User: My target is acylphosphatase from Aquimarina, and I'm starting from a nanobody. Residues are numbered sequentially along each chain.
Target sequence: MTKHYNITVKGIVQGVWYRKNTLEKAKQLNINGFVMNMPNGDVYVEAEGTSKQLNDLLEWCATGPEFAQVDTVSFEESHMKSFTDFEIRH
Starting nanobody: QVQLVESGGGLVQTGDSLRLSCAASGRTSSIKSMGWFRQAPGKERELVAAIILRNGVAYYADFAKGRFTISRDNAKNMLYLRMSSLKPEDTAVYYCAAVREDEISKRVEDYDYWGQGTQVTVSS

Co-folded model of the target and the binder:
């Protein structure tokens, strides 16, 4: 069944194409939601999909794109918002 | 609180395999993620691998990918690190660590509980 994860990525993760690569990965995995940069330097993701799709995204987030230095990835399960696409939010 | 006790370290030769174990006891229901760190002489403690206990999502440091496997036995409150193709540069004290959050973290300061460590020595 479809679930909703709120994902927080900490580290040197802004200015390294993290959001663009998250969008690409989410589309590969058929995940809906969004990714955005947070004022505190974090990248924040809300993602909806099956447990396998979401766990695959979490695994990817811990590595990120080539020039990212990911320190911590955390998540929380939350209520569905029924996103219909995956987008970069500003 | 929570106690973590590592075992399985020792002296081995290049190319050998070794399995480390970590027994968790106490209020283990509060632990949501665990990891293995290592510290070689003169170096800082570094993440080897981490796992989120409820979904099995794992992360491996680059030096560990393809050679090491993190796993858990929930019924026994055990964490494992199976290490293969060991090299002299894998020589270190290996530490089990745990955190009360659903997270993968490379940061030593994010971990709430630590074991005393087990020595792994890989000779040429």
């Amino acid at each position: 069944m479809t679930k909703h994860y709120n994902i927080t990525v900490k580290g040197i993760v802004q200015g390294v194409w993290y959001r663009k690569n998250t969008l690409e990965k989410a589309k590969q995995l058929n995940i809906n939601g969004f990714v955005m940069n947070m004022p505190n330097g974090d990248v924040y993701v809300e993602a909806e999909g099956t447990s396998k799709q979401l766990n695959d995204l979490l695994e990817w987030c811990a590595t990120g794109p080539e020039f990212a230095q990911v320190d911590t990835v955390s998540f929380e399960e939350s209520h569905m918002k029924s996103f219909t696409d995956f987008e970069i939010r500003h | 609180q929570v106690q973590l006790v590592e075992s399985g370290g020792g002296l081995v030769q290049t190319g050998d395999s070794l399995r480390l174990s970590c027994a968790a006891s106490g209020r283990t229901s509060s632990i949501k993620s665990m990891g293995w760190f290592r510290q070689a002489p003169g170096k800082e403690r570094e993440l080897v691998a981490a796992i989120i206990l409820r979904n099995g999502v794992a992360y491996y440091a680059d030096f560990a990918k393809g050679r090491f496997t993190i796993s858990r036995d929930n019924a026994k409150n055990m964490l494992y690190l199976r290490m293969s193709s060991l090299k002299p540069e894998d020589t270190a004290v290996y530490y089990c660590a745990a955190v009360r959050e659903d997270e993968i973290s490379k940061r030593v300061e994010d971990y709430d509980y630590w074991g005393q460590g087990t020595q792994v020595t890989v000779s040429s």
Arg54, in the binder's CDR2, packs on the target's Phe75. Is arginine 54 to asparagine something I'd regret ordering, binding-wise?

Reply: First, a caution: whether I say binding rises, falls or holds, that is a computed estimate, and the structures are computed too; nothing here was measured. As for the swap, probably yes: binding is predicted to get much worse. The model no longer settles on a pose, so there are no new contacts to read. Asparagine is shorter and uncharged, and may cover the phenylalanine less well. The parent stays as it was.

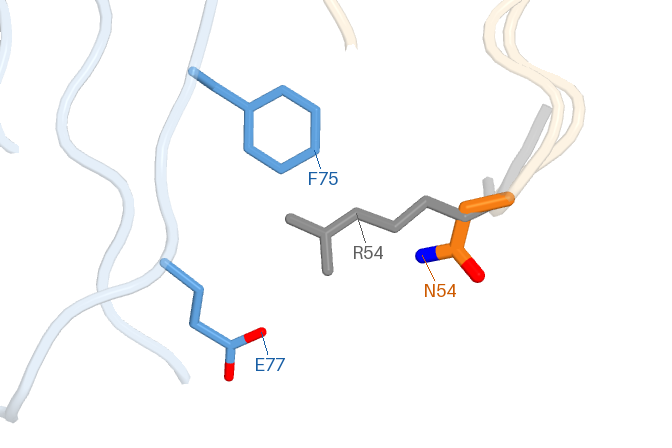
Arginine 54 to asparagine, laid onto the earlier pose: old side chain gray, new one orange, the target's Phe75 and Glu77 blue. The close-ups each come from a single predicted structure, whose polar contacts are dashed; the text follows the consensus of the predictions, so the two can differ.

User: Next, four swaps together: isoleucine 52 to leucine and valine 57 to proline in CDR2, aspartate 102 to glutamine and glutamate 103 to aspartate in CDR3. In the parent, Ile52 packs on the target's Phe75, Val57 on its Asn55, Leu58 and Glu59, and Glu103 on its Thr72 and Ser74. Asp102 packs on Phe75 and pairs with it backbone to backbone. Does this set do anything to binding at all?

Reply: Yes, it weakens it, and by a large margin in the predictions. No reliable placement survives, so the new contacts are unknown. Proline stiffens a backbone, which may disturb the loop, but nothing here separates the four swaps. The parent is unchanged.

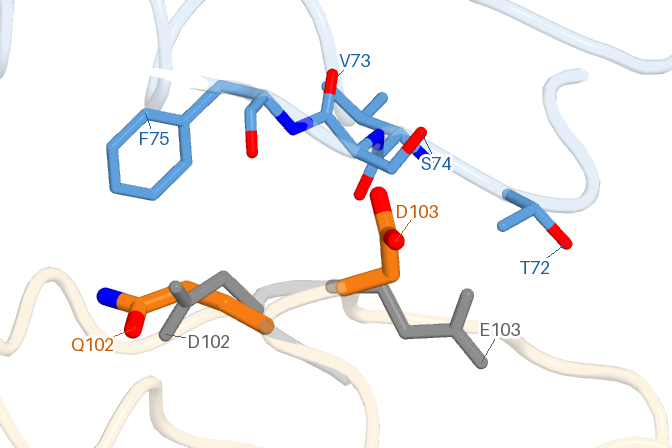
Aspartate 102 to glutamine and glutamate 103 to aspartate, laid onto the earlier pose, with the target's Thr72, Val73, Ser74 and Phe75.

User: From that same parent: valine 57 to threonine, aspartate 102 to glutamate, serine 105 to asparagine and arginine 107 to asparagine. Ser105, in CDR3, hydrogen-bonds to the target's Thr72 and packs on it; Arg107, also CDR3, packs on its Asp71. Val57 and Asp102 have the contacts I just listed. Would ordering this give me a better binder than I have now?

Reply: No, a much worse binder, by prediction. The modelled pose falls apart, and the contacts with it. One plausible factor is charge: asparagine 107 cannot offer the target's Asp71 the positive charge that arginine does. The other three swaps could matter as much. We keep the parent.

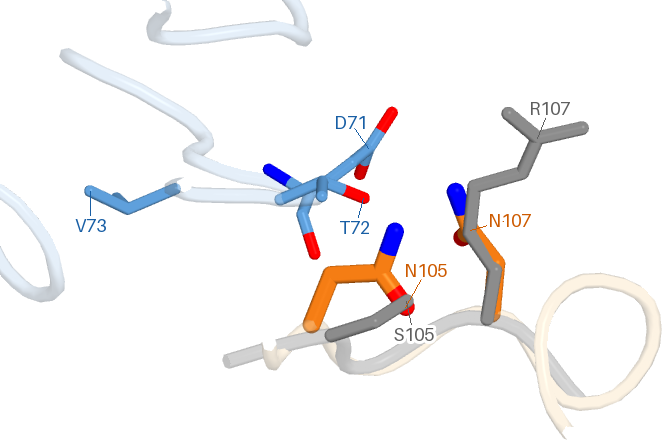
Serine 105 to asparagine and arginine 107 to asparagine, laid onto the earlier pose, with the target's Asp71, Thr72 and Val73.

User: Does binding survive isoleucine 52 to leucine, arginine 54 to alanine, serine 105 to glutamate and arginine 107 to isoleucine intact? In the parent, Ile52 and Arg54 pack on the target's Phe75, Ser105 bonds to Thr72, and Arg107 lies against Asp71.

Reply: No, it weakens greatly in the predictions, again with no trustworthy pose. The round removes two positive charges and adds a negative one near the target's Asp71, which probably suits that acidic residue badly. Which swap costs most can't be told. The parent stands.

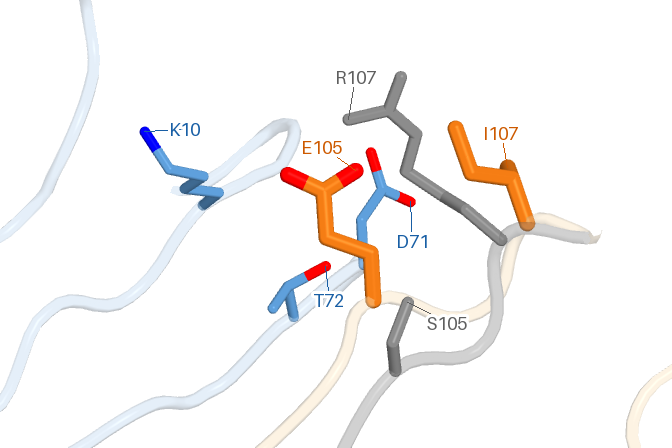
Serine 105 to glutamate and arginine 107 to isoleucine, laid onto the earlier pose, with the target's Lys10, Asp71 and Thr72.

User: Now valine 57 to phenylalanine, tyrosine 59 to alanine, glutamate 103 to leucine and serine 105 to aspartate. Tyr59, in CDR2, packs on the target's Ala62; Val57 touches Asn55, Leu58 and Glu59, Glu103 touches Thr72 and Ser74, and Ser105 bonds to Thr72. Is this one I'd regret ordering?

Reply: Probably; predicted binding gets far worse, and the model can't place the binder with confidence. Alanine 59 is much smaller than tyrosine, so it likely leaves the target's Ala62 less covered, though the four swaps can't be untangled. The parent carries on.

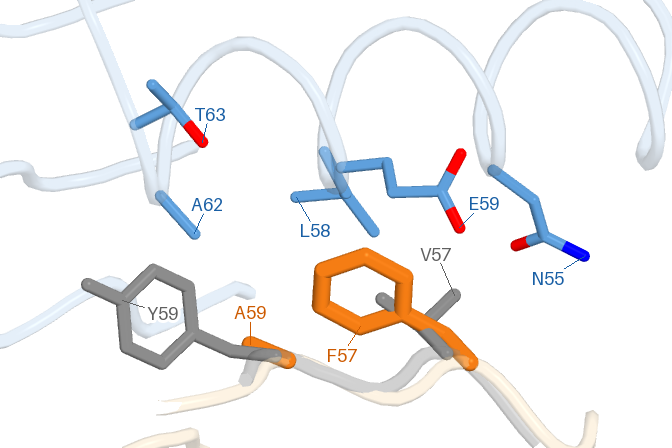
Valine 57 to phenylalanine and tyrosine 59 to alanine, with the target's Asn55, Leu58, Glu59, Ala62 and Thr63.

User: A single swap this time: isoleucine 104 to valine, in CDR3. Ile104 pairs with the target's Val73, backbone to backbone. Does that do anything to binding at all?

Reply: Yes, it is predicted to weaken it badly, and the pose is lost. The listed contact doesn't explain this, since it comes from the backbone, which both residues share. Valine is slightly smaller, so some lost packing is possible, but that is a guess. The parent keeps Ile104.

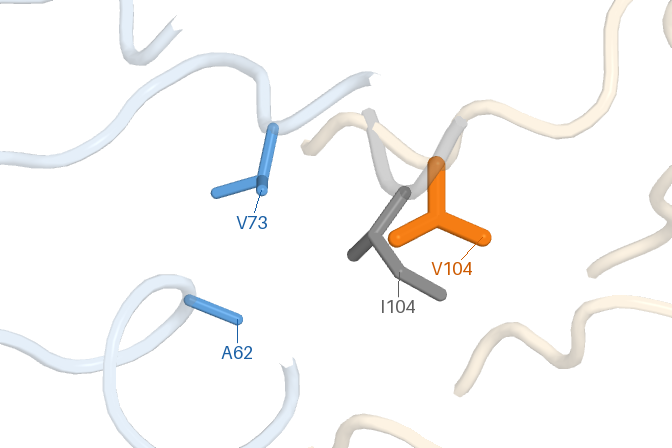
Isoleucine 104 to valine, laid onto the earlier pose, with the target's Ala62 and Val73.

User: Arginine 107 to leucine, alone. Arg107 packs on the target's Asp71. Would ordering it give me a better binder than I have now?

Reply: No, a far worse one in the predictions, with no dependable pose left. Leucine has bulk but no charge, and the target's Asp71 is acidic, so losing the positive charge is the likely reason. Arg107 stays in the parent.

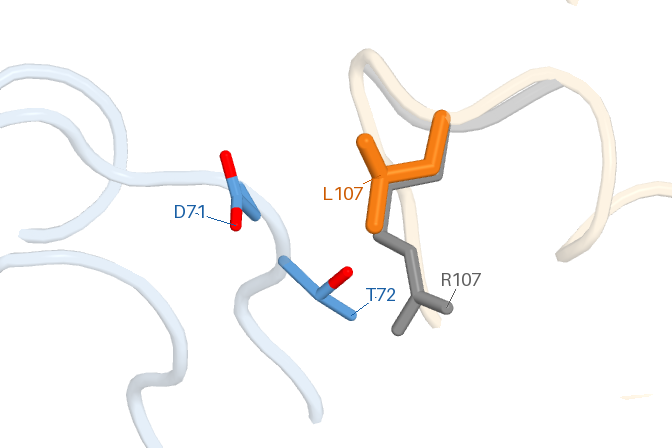
Arginine 107 to leucine, laid onto the earlier pose, with the target's Asp71 and Thr72.

User: Does binding survive tyrosine 59 to histidine intact? It is the only change, and Tyr59 packs on the target's Ala62.

Reply: No, it weakens sharply, as far as the model can tell, and no firm pose remains. Histidine is aromatic too, but smaller and more polar, probably a poorer cover for a small nonpolar alanine. The parent remains in place.

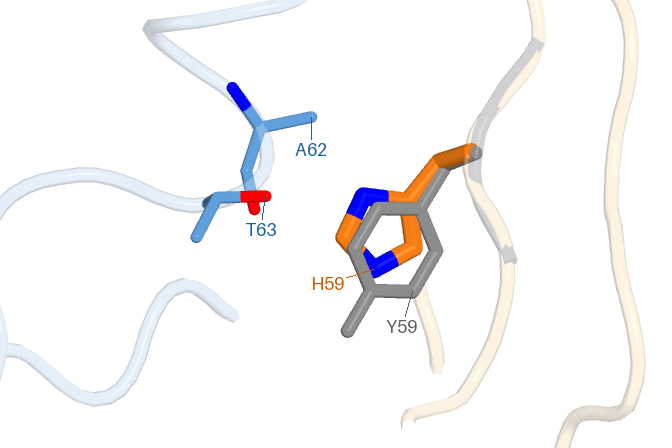
Tyrosine 59 to histidine, laid onto the earlier pose, with the target's Ala62 and Thr63.

User: Four at once: arginine 54 to tryptophan, glutamate 103 to arginine, lysine 106 to tyrosine and arginine 107 to lysine. Lys106, in CDR3, packs on the target's Val70, hydrogen-bonds to Val70's backbone through its side chain, and pairs with Asp71 through its own backbone. Arg54 packs on Phe75, Glu103 on Thr72 and Ser74, Arg107 on Asp71. Would I regret ordering this?

Reply: Probably; binding is predicted to get worse, though this time the pose holds. Trp54, Arg103 and Lys107 keep their predecessors' contacts. Tyr106 packs on the target's Val70 and Asp71 and keeps the backbone pairing, but the side-chain bond to Val70 is gone, and Val57 loses touch with Leu58. Those losses may account for the drop. The parent is not replaced.

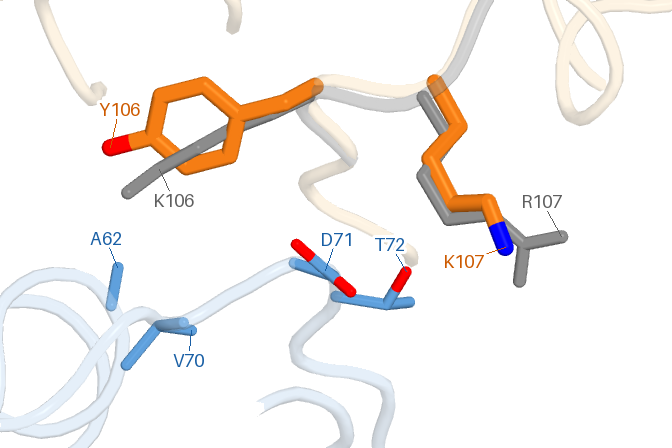
Lysine 106 to tyrosine and arginine 107 to lysine, with the target's Ala62, Val70, Asp71 and Thr72.

User: Does the set valine 57 to lysine, isoleucine 104 to asparagine and lysine 106 to histidine do anything to binding at all? Val57 packs on the target's Asn55, Leu58 and Glu59, Ile104 pairs with Val73, and Lys106 holds Val70 and Asp71.

Reply: Yes, it weakens it a great deal in the predictions, and the pose can't be trusted. Two nonpolar side chains become polar, which may cost packing, but the round doesn't say which swap matters. The parent is kept.

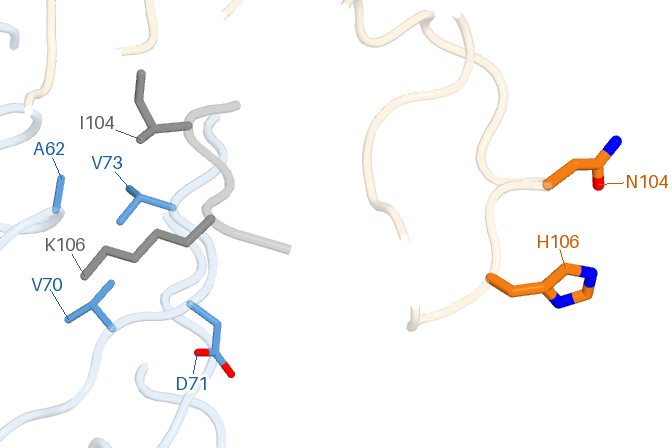
Isoleucine 104 to asparagine and lysine 106 to histidine, laid onto the earlier pose, with the target's Ala62, Val70, Asp71 and Val73.

User: Then asparagine 55 to histidine, tyrosine 59 to phenylalanine and lysine 106 to aspartate. The binder's Asn55, in CDR2, packs on and hydrogen-bonds to the target's own Asn55; Tyr59 covers Ala62, and Lys106 holds Val70 and Asp71. Would that be a better binder than I have now?

Reply: No, a much worse one by prediction, with no clear pose. Aspartate 106 puts a negative charge close to the target's Asp71, where repulsion is likely. The other two swaps can't be judged from this round. The parent is still the starting design.

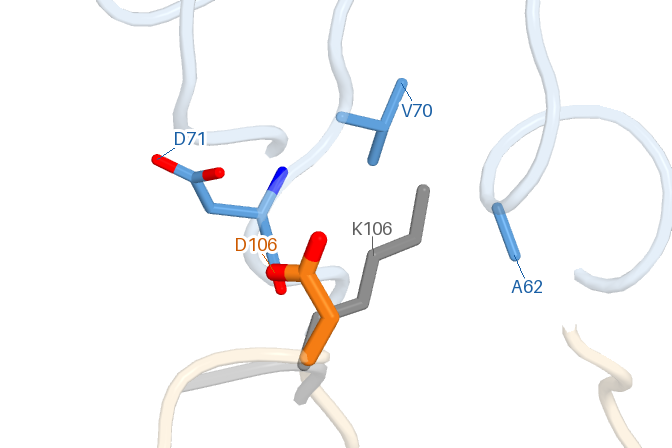
Lysine 106 to aspartate, laid onto the earlier pose, with the target's Ala62, Val70 and Asp71.

User: Aspartate 112 to alanine, alone. Asp112 is in CDR3 but has no steady contact with the target. Does binding survive intact?

Reply: Yes, and it is predicted to improve. Ala112 makes no steady contact either, so the contacts don't explain the gain. This design becomes the parent, carrying Ala112.

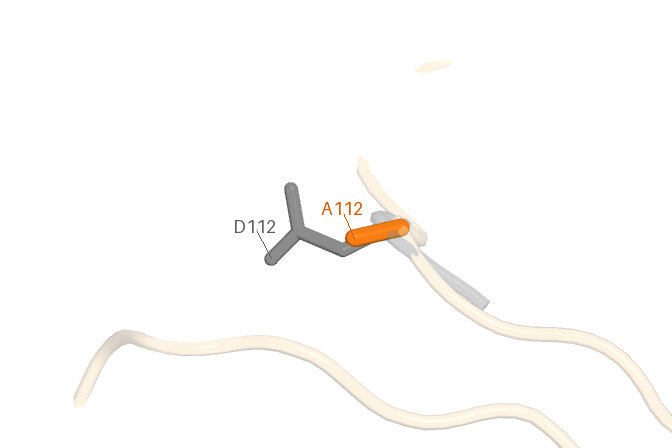
Aspartate 112 to alanine; no target residue lies close enough to be drawn.

User: From the new parent: glutamate 103 to arginine, isoleucine 104 to arginine and aspartate 110 to isoleucine. Asp110, in CDR3, hydrogen-bonds to the target's Thr72; Glu103 packs on Thr72 and Ser74, and Ile104 pairs with Val73. Is that an order I'd regret?

Reply: Probably; the predictions put binding far lower, without a usable pose. Isoleucine 110 has no polar group to bond with the target's Thr72, a likely cost, though the two arginines may share the blame. The parent with Ala112 stays.

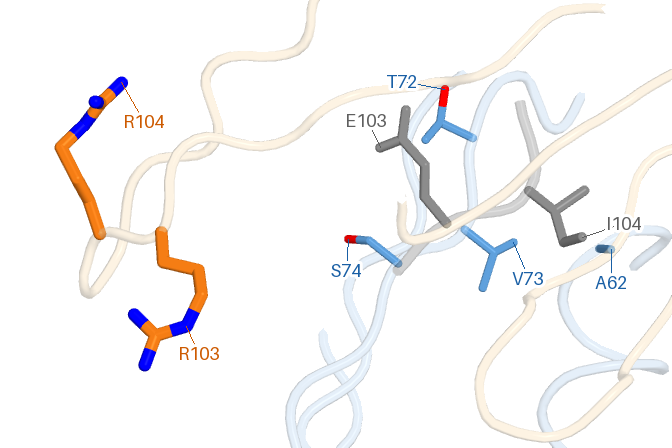
Glutamate 103 to arginine and isoleucine 104 to arginine, laid onto the earlier pose, with the target's Ala62, Thr72, Val73 and Ser74.

User: Does tyrosine 59 to phenylalanine, with aspartate 102 to asparagine and glutamate 103 to isoleucine, do anything to binding at all? Tyr59 packs on Ala62, Asp102 packs on and pairs with Phe75, and Glu103 packs on Thr72 and Ser74, all on the target.

Reply: Yes, it strengthens it, by a large predicted margin. All three new residues keep the old contacts, and Arg54 gains a salt bridge with the target's Glu77. Removing two negative charges from CDR3 may help beside a target surface that holds Asp71 and Glu77, but the swaps can't be credited separately. The parent now has Phe59, Asn102, Ile103 and Ala112.

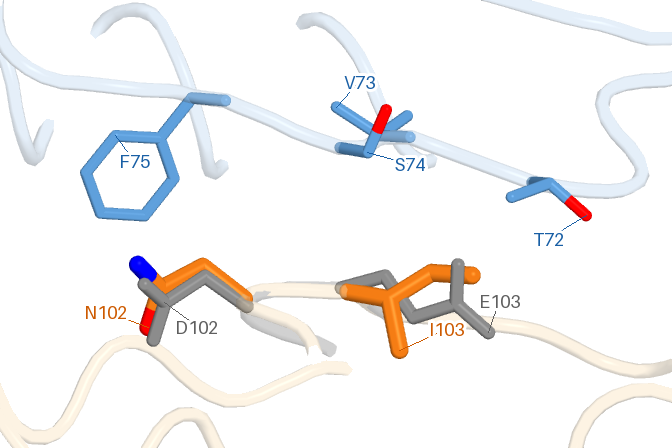
Aspartate 102 to asparagine and glutamate 103 to isoleucine, with the target's Thr72, Val73, Ser74 and Phe75.

User: On that parent: asparagine 55 to tryptophan, asparagine 102 to serine, serine 105 to histidine and arginine 107 to asparagine. The binder's Asn55 bonds to the target's Asn55, Asn102 packs on and pairs with Phe75, Ser105 bonds to Thr72, and Arg107 packs on Asp71. Would I get a better binder?

Reply: No, a far worse one is expected, and the pose dissolves. Asparagine 107 again lacks the positive charge facing the target's Asp71, and tryptophan 55 is far bulkier than what it replaces; either could contribute. The parent is untouched.

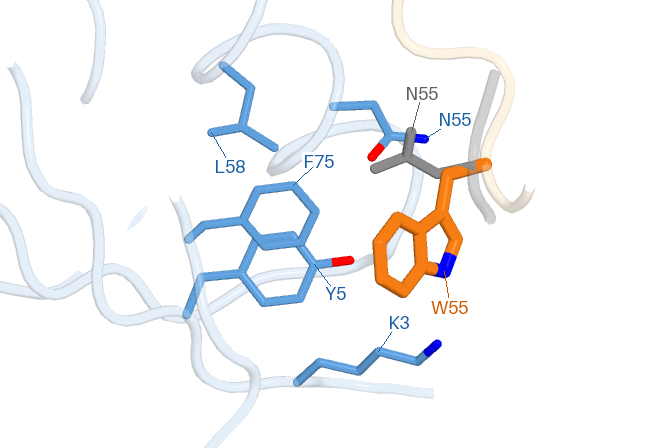
Asparagine 55 to tryptophan, with the target's Lys3, Tyr5, Asn55, Leu58 and Phe75.

User: Does binding survive arginine 54 to valine, valine 99 to glycine, asparagine 102 to histidine and isoleucine 103 to glutamate? Arg54 has its salt bridge with the target's Glu77 but also sits near the like-charged Lys3. Val99, in CDR3, has no steady contact. Asn102 packs on and pairs with Phe75, and Ile103 packs on Thr72 and Ser74.

Reply: Yes, and it improves in the predictions. His102 and Glu103 keep the contacts of the residues they replace, Val54 only grazes the target's Phe75, and Gly99 still touches nothing steadily. Easing the repulsion from Lys3 may offset the lost salt bridge, but no single swap earns the credit. The parent now carries Val54, Gly99, His102 and Glu103, plus Phe59 and Ala112.

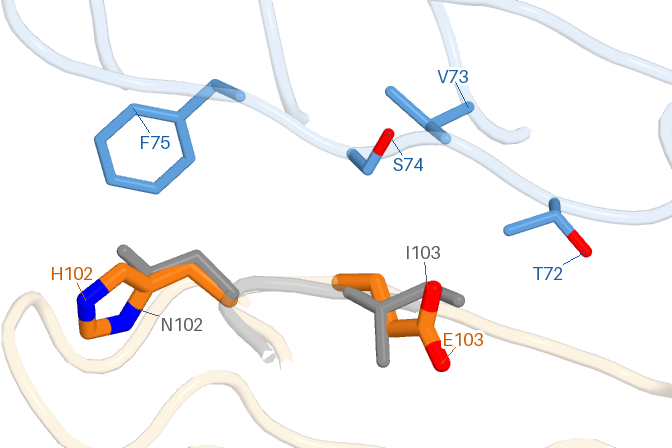
Asparagine 102 to histidine and isoleucine 103 to glutamate, with the target's Thr72, Val73, Ser74 and Phe75.

User: Now histidine 102 to leucine, isoleucine 104 to valine, arginine 107 to lysine and aspartate 110 to leucine. His102 packs on and pairs with the target's Phe75, Ile104 pairs with Val73, Arg107 packs on Asp71, and Asp110 bonds to Thr72. Any regrets if I order it?

Reply: Probably; binding is predicted to get worse, though the pose holds. Leu102, Val104 and Lys107 keep the old contacts. Leu110 hardly meets the target's Thr72 and, being nonpolar, can't replace the hydrogen bond, a likely part of the loss. Glu103 also loses Thr72, and Lys106 its packing on Val70. Phe59 reaching Val70 and Ser105 bonding to Asp71's backbone don't make up for it. The parent holds.

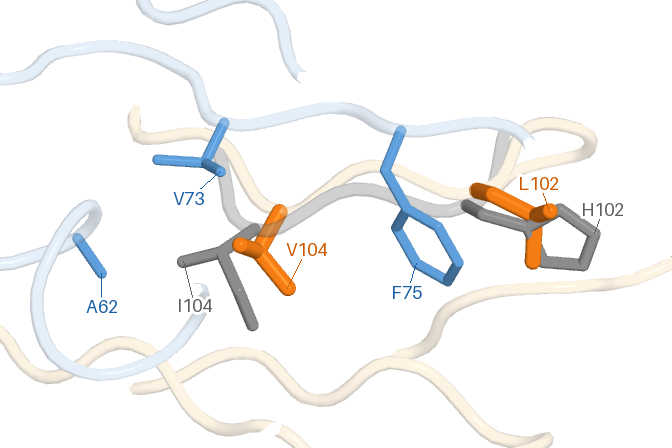
Histidine 102 to leucine and isoleucine 104 to valine, with the target's Ala62, Val73 and Phe75.

User: Asparagine 55 to isoleucine, alone. The binder's Asn55 packs on and hydrogen-bonds to the target's Asn55. Does it do anything to binding at all?

Reply: Not really; it's predicted to be neutral. Ile55 gives up the hydrogen bond, still packs on the target's Asn55, and adds packing on Phe75. Nonpolar contact probably makes up for the lost polar one. The parent keeps Asn55.

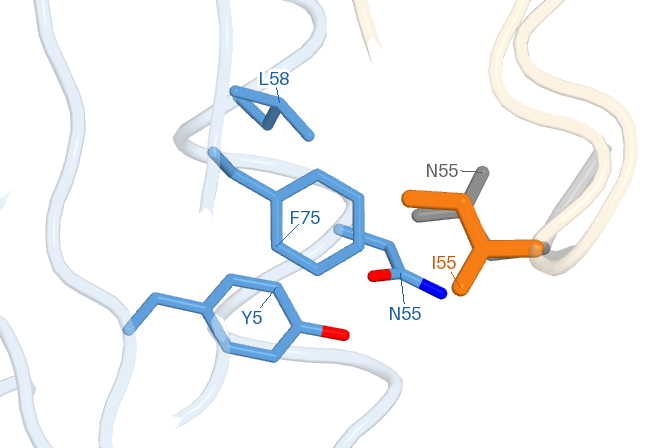
Asparagine 55 to isoleucine, with the target's Tyr5, Asn55, Leu58 and Phe75.

User: So which design ends up on top?

Reply: The parent from the round that brought in Val54, Gly99, His102 and Glu103. It also carries Phe59 and Ala112, and is predicted to bind far more strongly than the starting nanobody.
Final design: QVQLVESGGGLVQTGDSLRLSCAASGRTSSIKSMGWFRQAPGKERELVAAIILVNGVAFYADFAKGRFTISRDNAKNMLYLRMSSLKPEDTAVYYCAAGREHEISKRVEDYAYWGQGTQVTVSS

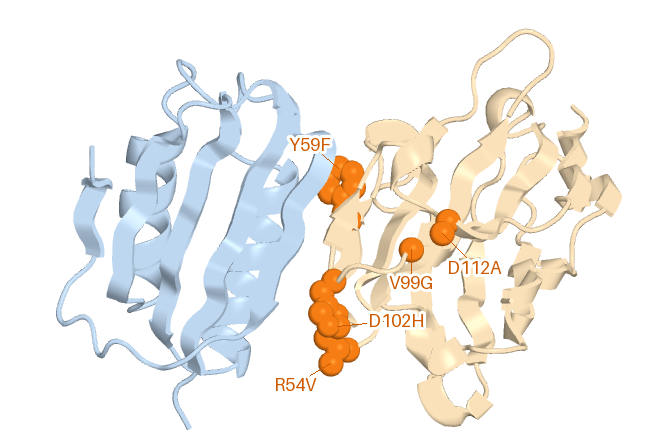
The whole final complex, target pale blue and binder pale orange, with side chains that differ from the start as orange spheres.

User: What does this target want from a binder, then?

Reply: The predictions favor a CDR3 that runs along the target's strand from Val70 to Phe75, pairing through the backbone at 102, 104 and 106. At 107, facing Asp71, keep arginine: leucine alone fails badly, and lysine keeps the contact but appears only in losing sets. At 106, keep lysine; tyrosine, histidine and aspartate all sit in losing sets. Near Thr72, small polar Ser105 and hydrogen-bonding Asp110 look worth keeping, since every set that changes them loses.

Position 104 favors isoleucine; even valine alone is costly in the starting design. Position 102 is looser: asparagine and histidine both appear in winning sets. So do isoleucine and glutamate at 103.

In CDR2, 59 wants a large aromatic, tyrosine or phenylalanine, to cover Ala62; histidine falls short. Keep nonpolar Ile52 against Phe75 and Val57 against Asn55, Leu58 and Glu59, though their replacements were only tried in groups. Position 55 accepts asparagine or isoleucine. Position 54 depends on its surroundings: asparagine alone hurts the starting design, while valine belongs to a later winning set.

Avoid adding negative charge beside Asp71, or trading hydrogen-bonding side chains for greasy ones near Thr72. And don't ignore residues that touch nothing: alanine at 112 is predicted to help by itself, for reasons the contacts don't show.